The target is FliS, a bacterial flagellar export chaperone: MSNPYASSAGNAYRETEILSATPGRLVVLTFDGLLAALARARVGITMGNDDVRIAGFDKARLMLGELLAALDVERGGDIARQLSGLYVFLLSELVTLGVRPDVATLDRITGIVRELRDAFHQIADTPRREVA

The starting binder is a 118-residue nanobody: QVQLQESGGGLVQAGGSLRLSCAASGTIFAPFKMGWYRQAPGKERELVAGIALLGGTKYADSVKSRFTISRDNAKNTVYLQMNSLKPEDTAVYYCAARLLVDRSKLYWGQGTQVTVSS

This is the structural model for those sequences.
Amino acid sequence: MSNPYASSAGNAYRETEILSATPGRLVVLTFDGLLAALARARVGITMGNDDVRIAGFDKARLMLGELLAALDVERGGDIARQLSGLYVFLLSELVTLGVRPDVATLDRITGIVRELRDAFHQIADTPRREVA
Amino acid sequence: QVQLQESGGGLVQAGGSLRLSCAASGTIFAPFKMGWYRQAPGKERELVAGIALLGGTKYADSVKSRFTISRDNAKNTVYLQMNSLKPEDTAVYYCAARLLVDRSKLYWGQGTQVTVSS
Repeated sequence: MSNPYASSAGNAYRETEILSATPGRLVVLTFDGLLAALARARVGITMGNDDVRIAGFDKARLMLGELLAALDVERGGDIARQLSGLYVFLLSELVTLGVRPDVATLDRITGIVRELRDAFHQIADTPRREVA
Repeated sequence: QVQLQESGGGLVQAGGSLRLSCAASGTIFAPFKMGWYRQAPGKERELVAGIALLGGTKYADSVKSRFTISRDNAKNTVYLQMNSLKPEDTAVYYCAARLLVDRSKLYWGQGTQVTVSS
């Protein structure tokens, strides 16, 4: 009996024998780190603290780069290619935000990242819940 | 700009089956969510089934167990397998898509008529 969610998105990331038995949960944790970094950047913008803002965006780009580098385009097929393109788009948006901070744009990007995170969480967690 | 091309509608007797298809084109990224809505005469458009790029699905209660949505990501095409059709399934069925990078827009196809006779 196969999980149709796992056959598509679960193959987008490389497995390693050193990591946990659930690679999908590692991806979700990486997205959580990215969301935390974006939240830190947001605090930096709202407080007018350039050091906090820059550190948040730097960490966010690093986390997104890790997601991109971990993709297995050979095994993951069209899903991995789609995710690669999305991550490159998001990296470009984060570069722009670092130069010209904008809370509304940051909130939009954060929403996109959260939707991705939630989609991977549902795949890693259980097929009992339907995704809207 | 995103274009959605539907096919597979038609006339079928109650208890029969139909398979709807919807191909998305004109987009760099595959739509993050795709799905089917339907509108019967004099009623509001309602969600029938949805499927996310990563594979999660959602169904209206009235079609659960009878309809199955699936997606071919390589072809940017979504399918709706409709089994055990009832006269109350008669409606225009619309394909819809939402891009992740522009979450404010919902794109629509032209619609395809499904008529279920008793």

The site on FliS is mostly helical, with hydrophobic residues such as Leu86, Phe89, Leu116 and Ile123 alongside the polar Gln82 and the acidic Glu115. The nanobody meets it with all three binding loops: CDR1 through Phe29, Ala30 and Phe32, CDR2 through Leu53 and Leu54, and CDR3 through Leu100, Val101 and Arg103. Numbering runs sequentially along each chain, not by an antibody scheme. All structures and effects here are computed predictions, evaluated at the interface rather than measured.

The starting nanobody is the working design, against which each mutant is compared until one replaces it. The first mutant changes phenylalanine 32 to leucine and lysine 58 to asparagine. Phe32 lies against the target's Glu115 and Leu116, while Lys58 has no consistent partner. The pair is predicted to be very harmful, leaving no reliable binding pose. Losing the aromatic ring is the likelier cause, since only that position was in steady contact.

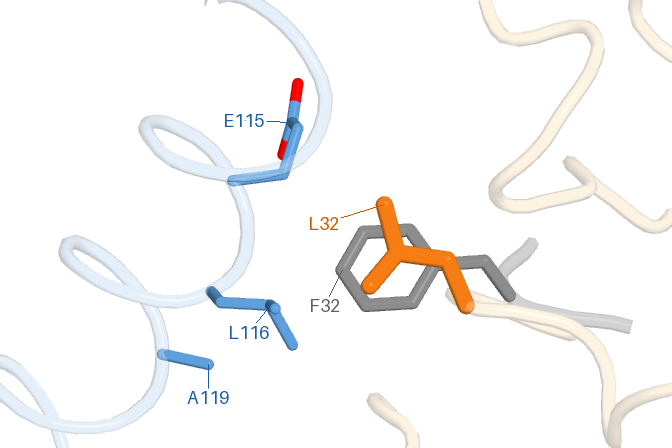
Phenylalanine 32 to leucine near Glu115, Leu116 and Ala119, with the old side chain gray, the new one orange and target residues blue. These views use one predicted model apiece and draw its polar contacts as dashes; a bond that most other predictions lack is treated as absent in the text.

Next come phenylalanine 32 to tryptophan, at that same spot, and alanine 52 to glutamate, at a CDR2 position with no steady contact. Together they are predicted to stabilize the complex, and this becomes the working design. Trp32 keeps the old packing, reaches the target's Ala119 and hydrogen-bonds to Glu115, while Glu52 only grazes Ala119 and Gln122. The indole, a larger ring with an NH donor, plausibly supplies much of the gain.

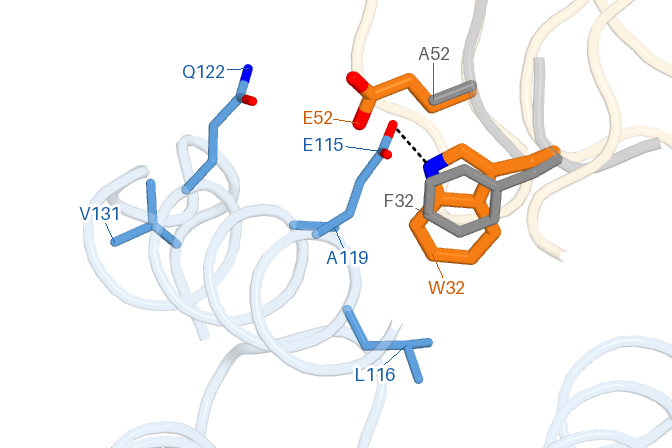
Phenylalanine 32 to tryptophan and alanine 52 to glutamate, with target Glu115, Leu116, Ala119 and Gln122.

Alanine 30 to tyrosine is paired with valine 101 to alanine. Ala30 rests on the target's Gln82 and hydrogen-bonds to it through the backbone, and Val101 touches Phe89. The prediction is severe destabilization, with no dependable pose. Tyrosine may crowd Gln82, or alanine may be too short to cover Phe89.

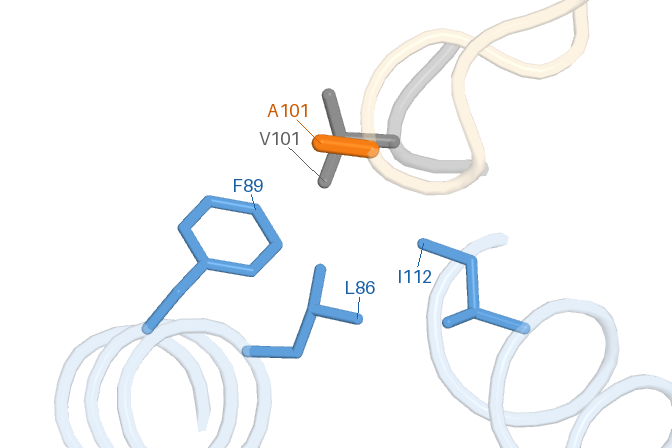
Valine 101 to alanine, beside target Leu86, Phe89 and Ile112.

Another mutant takes phenylalanine 29 to tryptophan and leucine 54 to arginine. Phe29 sits on the target's Gly85, Leu86 and Phe89, and Leu54 among Leu83, Ala119, Phe120 and Ile123. This is predicted to be very harmful, and the binder finds no convincing placement. Arginine would bring charge into a greasy pocket, and tryptophan may be too large for its spot.

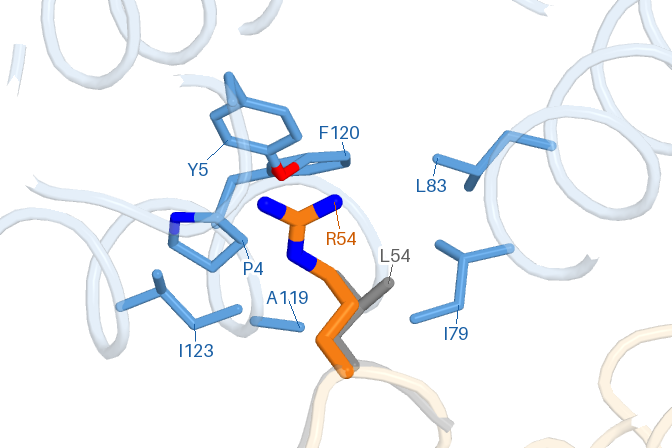
Leucine 54 to arginine, overlaid on the earlier design's pose, near target Leu83, Ala119, Phe120 and Ile123.

Isoleucine 28 to valine and leucine 53 to asparagine both involve the target's Gln82, which Ile28 brushes and Leu53 leans on. The complex is predicted to be strongly destabilized, and its arrangement becomes uncertain. Such modest contacts hardly explain so large an effect, though position 53 may need a nonpolar side chain.

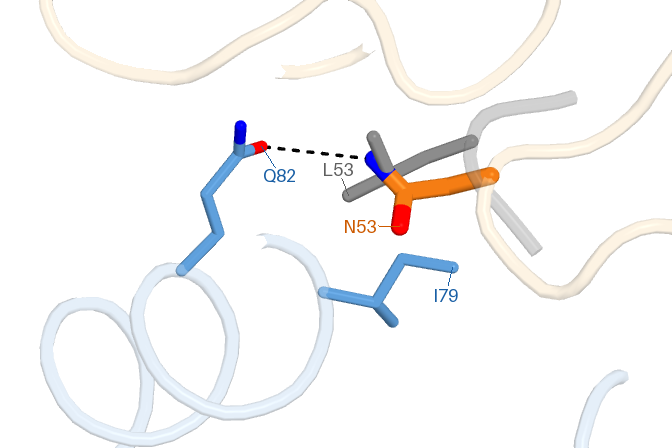
Leucine 53 to asparagine, next to target Ile79 and Gln82.

Alanine 30 to glutamine comes with tryptophan 32 to phenylalanine, altering the residues that hydrogen-bond to the target's Gln82 and Glu115, respectively. The combination is predicted to be harmful. Gln30 keeps both the backbone bond and the packing. Phe32 still covers Glu115, Leu116 and Ala119 but has no donor for Glu115, so that missing bond is the likely cost.

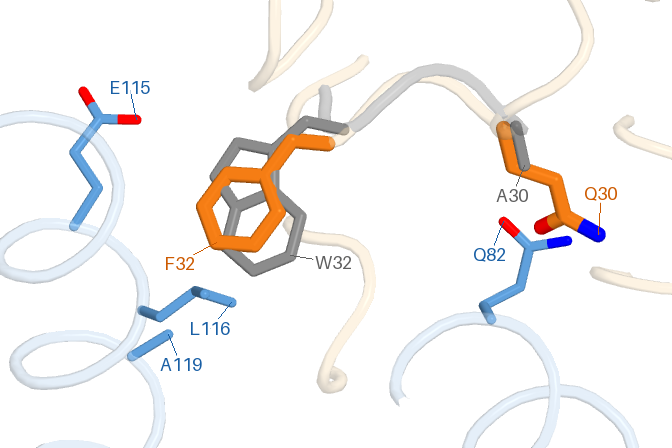
Tryptophan 32 to phenylalanine and alanine 30 to glutamine, with target Gln82, Glu115, Leu116 and Ala119.

The next substitutions are alanine 30 to glycine, against the target's Gln82, and glutamate 52 to lysine, at the fringe of Ala119 and Gln122. Substantial destabilization is predicted. The binder shifts: Gly30 retains the backbone bond but loses the packing, Lys52 just skims Gln122, and the binder's Arg103 comes off Ile112. Glycine may loosen CDR1, though the charge reversal could also matter.

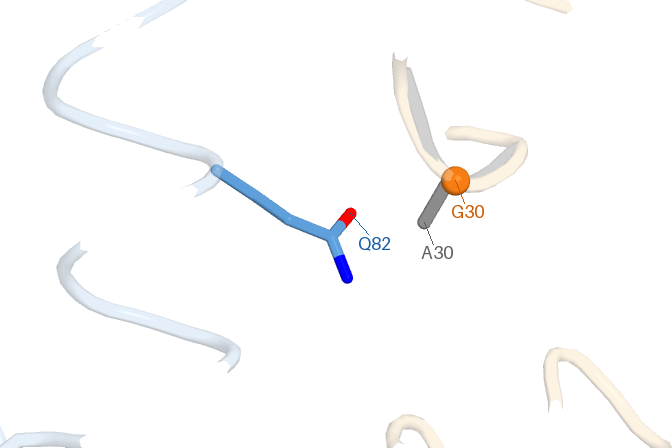
Alanine 30 to glycine at target Gln82, with the old binder overlaid on the new pose.

Glycine 56 to aspartate alters a CDR2 residue with no regular partner, while valine 101 to tyrosine replaces a contact with the target's Phe89. This mutant is predicted to be very harmful and yields no trustworthy pose. Tyrosine may be too bulky beside Phe89, and aspartate may bring charge too near hydrophobic surface.

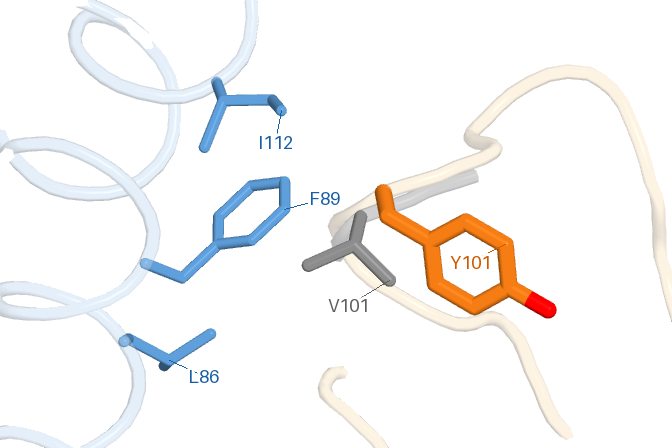
Valine 101 to tyrosine, overlaid on the earlier design's pose, near target Leu86, Phe89 and Ile112.

With tryptophan 32 to leucine and glutamate 52 to alanine, the changes fall on the ring covering the target's Glu115, Leu116 and Ala119 and on a light contact with Ala119 and Gln122. They are predicted to destabilize the complex greatly, and no clear pose emerges. The starting nanobody docks with Ala52, so suspicion again falls on Leu32.

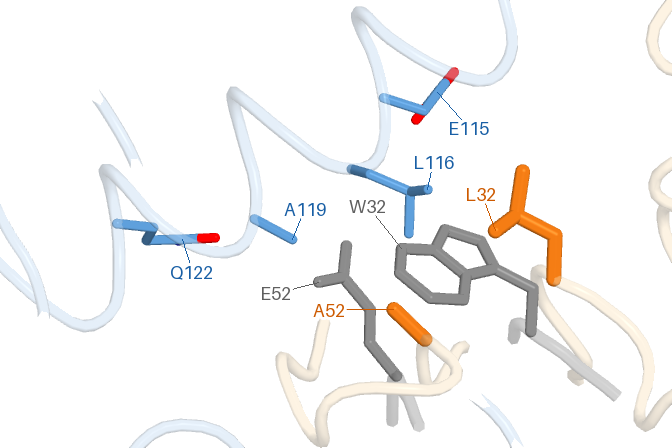
Tryptophan 32 to leucine and glutamate 52 to alanine, with target Glu115, Leu116, Ala119 and Gln122.

Isoleucine 28 to arginine is combined with valine 101 to isoleucine. Ile28 brushes the target's Gln82, and Val101 rests on Phe89. The pair is predicted to be helpful, and both carry forward into the working design. Ile101 stays on Phe89 and Arg28 lightly touches it, although the backbone bond from framework Ala74 to the target's Asp78 disappears. Isoleucine's extra carbon may improve the fit without tyrosine's bulk, but Arg28 could share the credit.

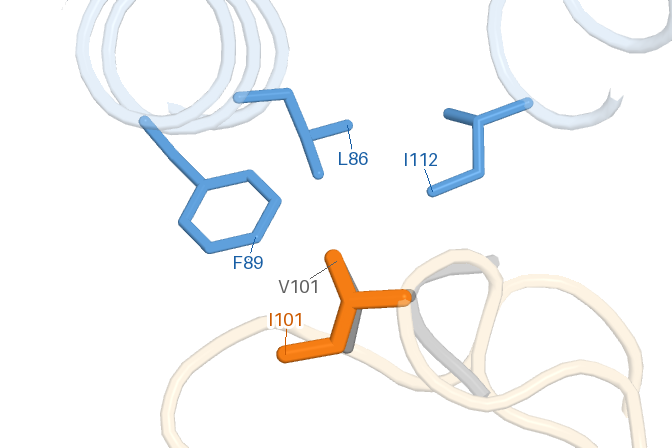
Valine 101 to isoleucine, beside target Leu86, Phe89 and Ile112.

Tryptophan 32 to glutamine and arginine 98 to lysine both concern the target's Glu115, which takes a hydrogen bond from Trp32 and a salt bridge from Arg98. The predicted effect is very harmful. Gln32 hardly reaches Glu115 and Lys98 has no stable contact, though the binder's Arg103 now packs against that glutamate. Losing the ring's broad coverage probably matters most, since polarity alone cannot replace it.

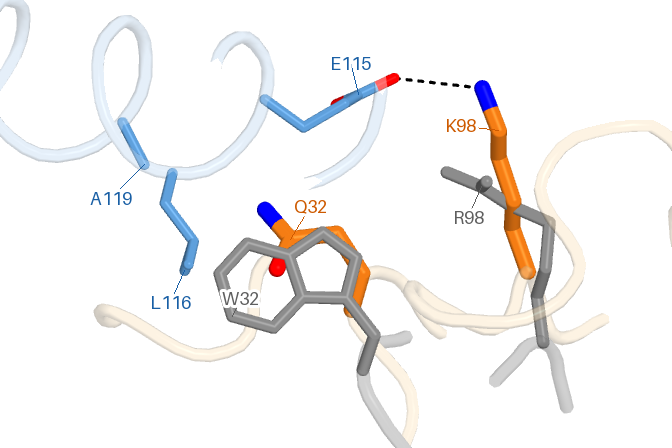
Tryptophan 32 to glutamine and arginine 98 to lysine, with target Glu115, Leu116 and Ala119.

Leucine 53 to asparagine returns, now with leucine 100 to valine. Here Leu53 only skirts the target's Ile79 and Gln82, whereas Leu100 nestles among Leu86, Ile112, Glu115 and Leu116. The mutant is predicted to destabilize the complex badly, with no credible pose. Valine may be too short for that pocket, but Asn53 has accompanied this result before.

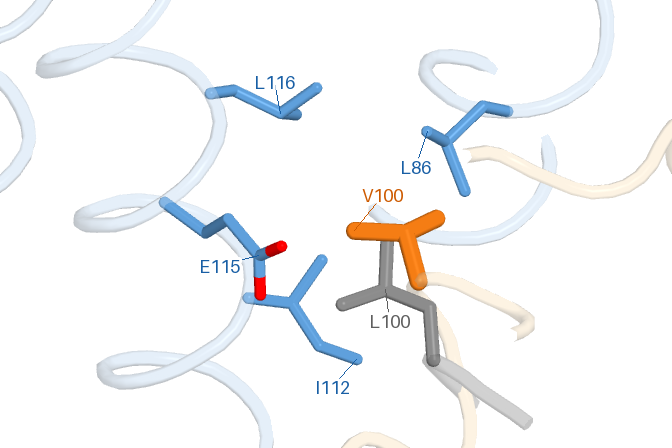
Leucine 100 to valine, among target Leu86, Ile112, Glu115 and Leu116.

Arginine 28 to valine changes a glancing contact with the target's Phe89, and tryptophan 32 to arginine changes the ring over Glu115, Leu116 and Ala119. Together they are predicted to be very harmful, leaving the binder's position unresolved. Arginine could in principle pair with Glu115, but it is probably a poor stand-in for an indole over the nonpolar neighbors.

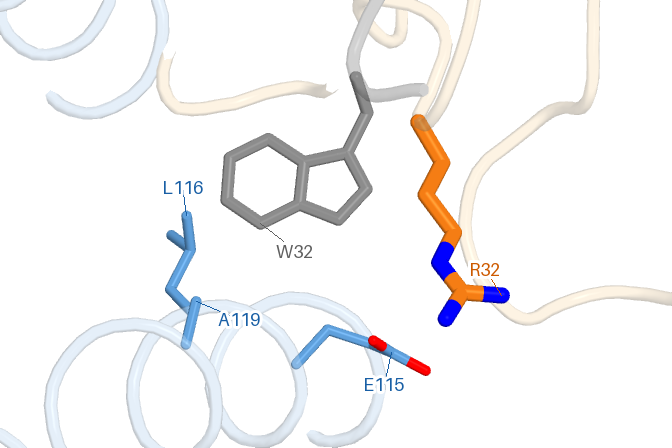
Tryptophan 32 to arginine, near target Glu115, Leu116 and Ala119.

Glycine 56 to isoleucine is tried with arginine 98 to glutamine. Gly56 makes no lasting contact, and Arg98 forms a salt bridge with the target's Glu115. These substitutions are predicted to stabilize the complex, so both join the working design. The pose shifts, Ile56 settles onto Gln122 and Ile123, and Gln98 has no steady partner. The new packing seems to outweigh the lost bridge, perhaps because Glu115 has other partners.

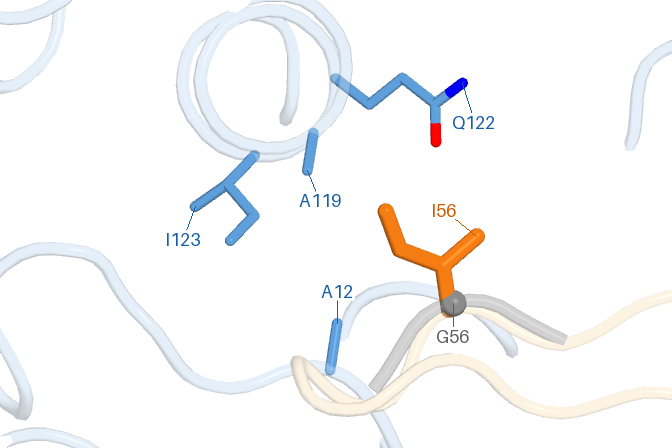
Glycine 56 to isoleucine near target Ala12, Ala119, Gln122 and Ile123, with the old binder overlaid on the new pose.

Phenylalanine 29 to histidine accompanies leucine 53 to phenylalanine. Phe29 covers the target's Gly85, Leu86 and Phe89, and Leu53 now lies against Ile79. The outcome is predicted to be very harmful. In a shifted pose, Phe53 reaches Ile79, Gln82 and Leu83, but His29 only grazes Gln82, Gly85 and Leu86, and the binder's Ala30 stops packing against Gln82. The smaller, more polar ring may weaken CDR1's hold, or Phe53 may push the binder out of place.

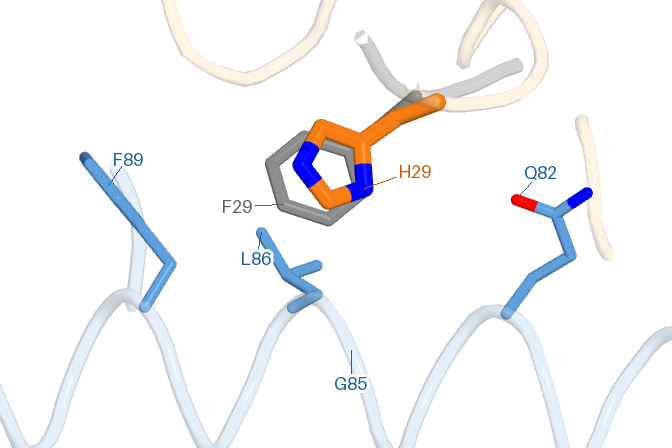
Phenylalanine 29 to histidine, with target Gln82, Gly85, Leu86 and Phe89.

Alanine 30 to proline and isoleucine 56 to leucine modify contacts with the target's Gln82 and with Gln122 and Ile123, respectively. A large destabilization is predicted. Leu56 keeps the same partners, while Pro30 still touches Gln82 but loses the backbone hydrogen bond. The binder moves, pressing its Arg28 onto Phe89 and lifting its Arg103 off Ile112. Proline, which has no backbone NH and restricts loop shape, is the likelier cause.

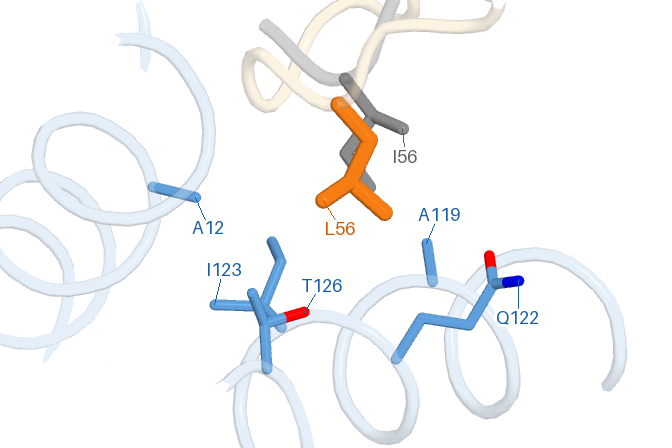
Isoleucine 56 to leucine, near target Ala119, Gln122, Ile123 and Thr126.

The best design overall carries Arg28, Trp32, Glu52, Ile56, Gln98 and Ile101. It has a confidently modelled interface and is predicted to form a much more stable complex than the starting nanobody: QVQLQESGGGLVQAGGSLRLSCAASGTRFAPWKMGWYRQAPGKERELVAGIELLGITKYADSVKSRFTISRDNAKNTVYLQMNSLKPEDTAVYYCAAQLLIDRSKLYWGQGTQVTVSS

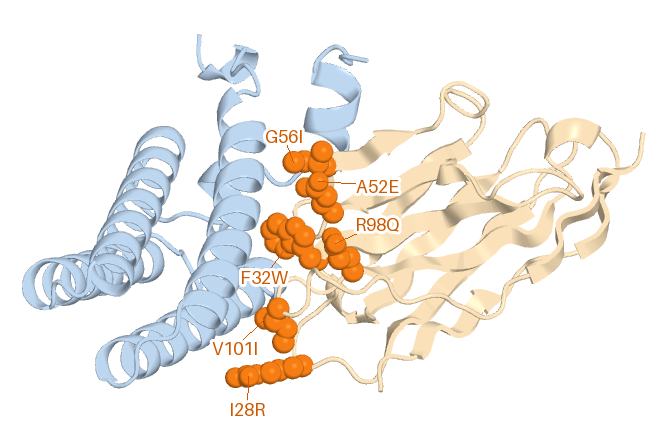
The whole final complex, with FliS pale blue, the nanobody pale orange and side chains that differ from the start as orange spheres.

Because the substitutions come in pairs, individual preferences remain inferences, but the predictions favor well-fitted hydrophobic side chains along the FliS helices. On the binder, that means phenylalanine at 29 over Gly85, Leu86 and Phe89, leucine at 100 between Leu86, Ile112 and Leu116, and isoleucine at 101 against Phe89. In CDR2, it means leucine at 53 on Ile79, leucine at 54 against Ala119, Phe120 and Ile123, and isoleucine at 56 on Gln122 and Ile123.

Position 32 favors tryptophan, which both packs and hydrogen-bonds to the target's Glu115. The binder's Lys33 and Arg103 form salt bridges to that glutamate, while the one from position 98 appears dispensable. Alanine suits position 30, keeping its backbone bond to Gln82 with a little packing. The predictions argue against a nonaromatic residue at 32, glycine, proline or tyrosine at 30, charged or polar groups at the hydrophobic contacts, and large size changes against Phe89.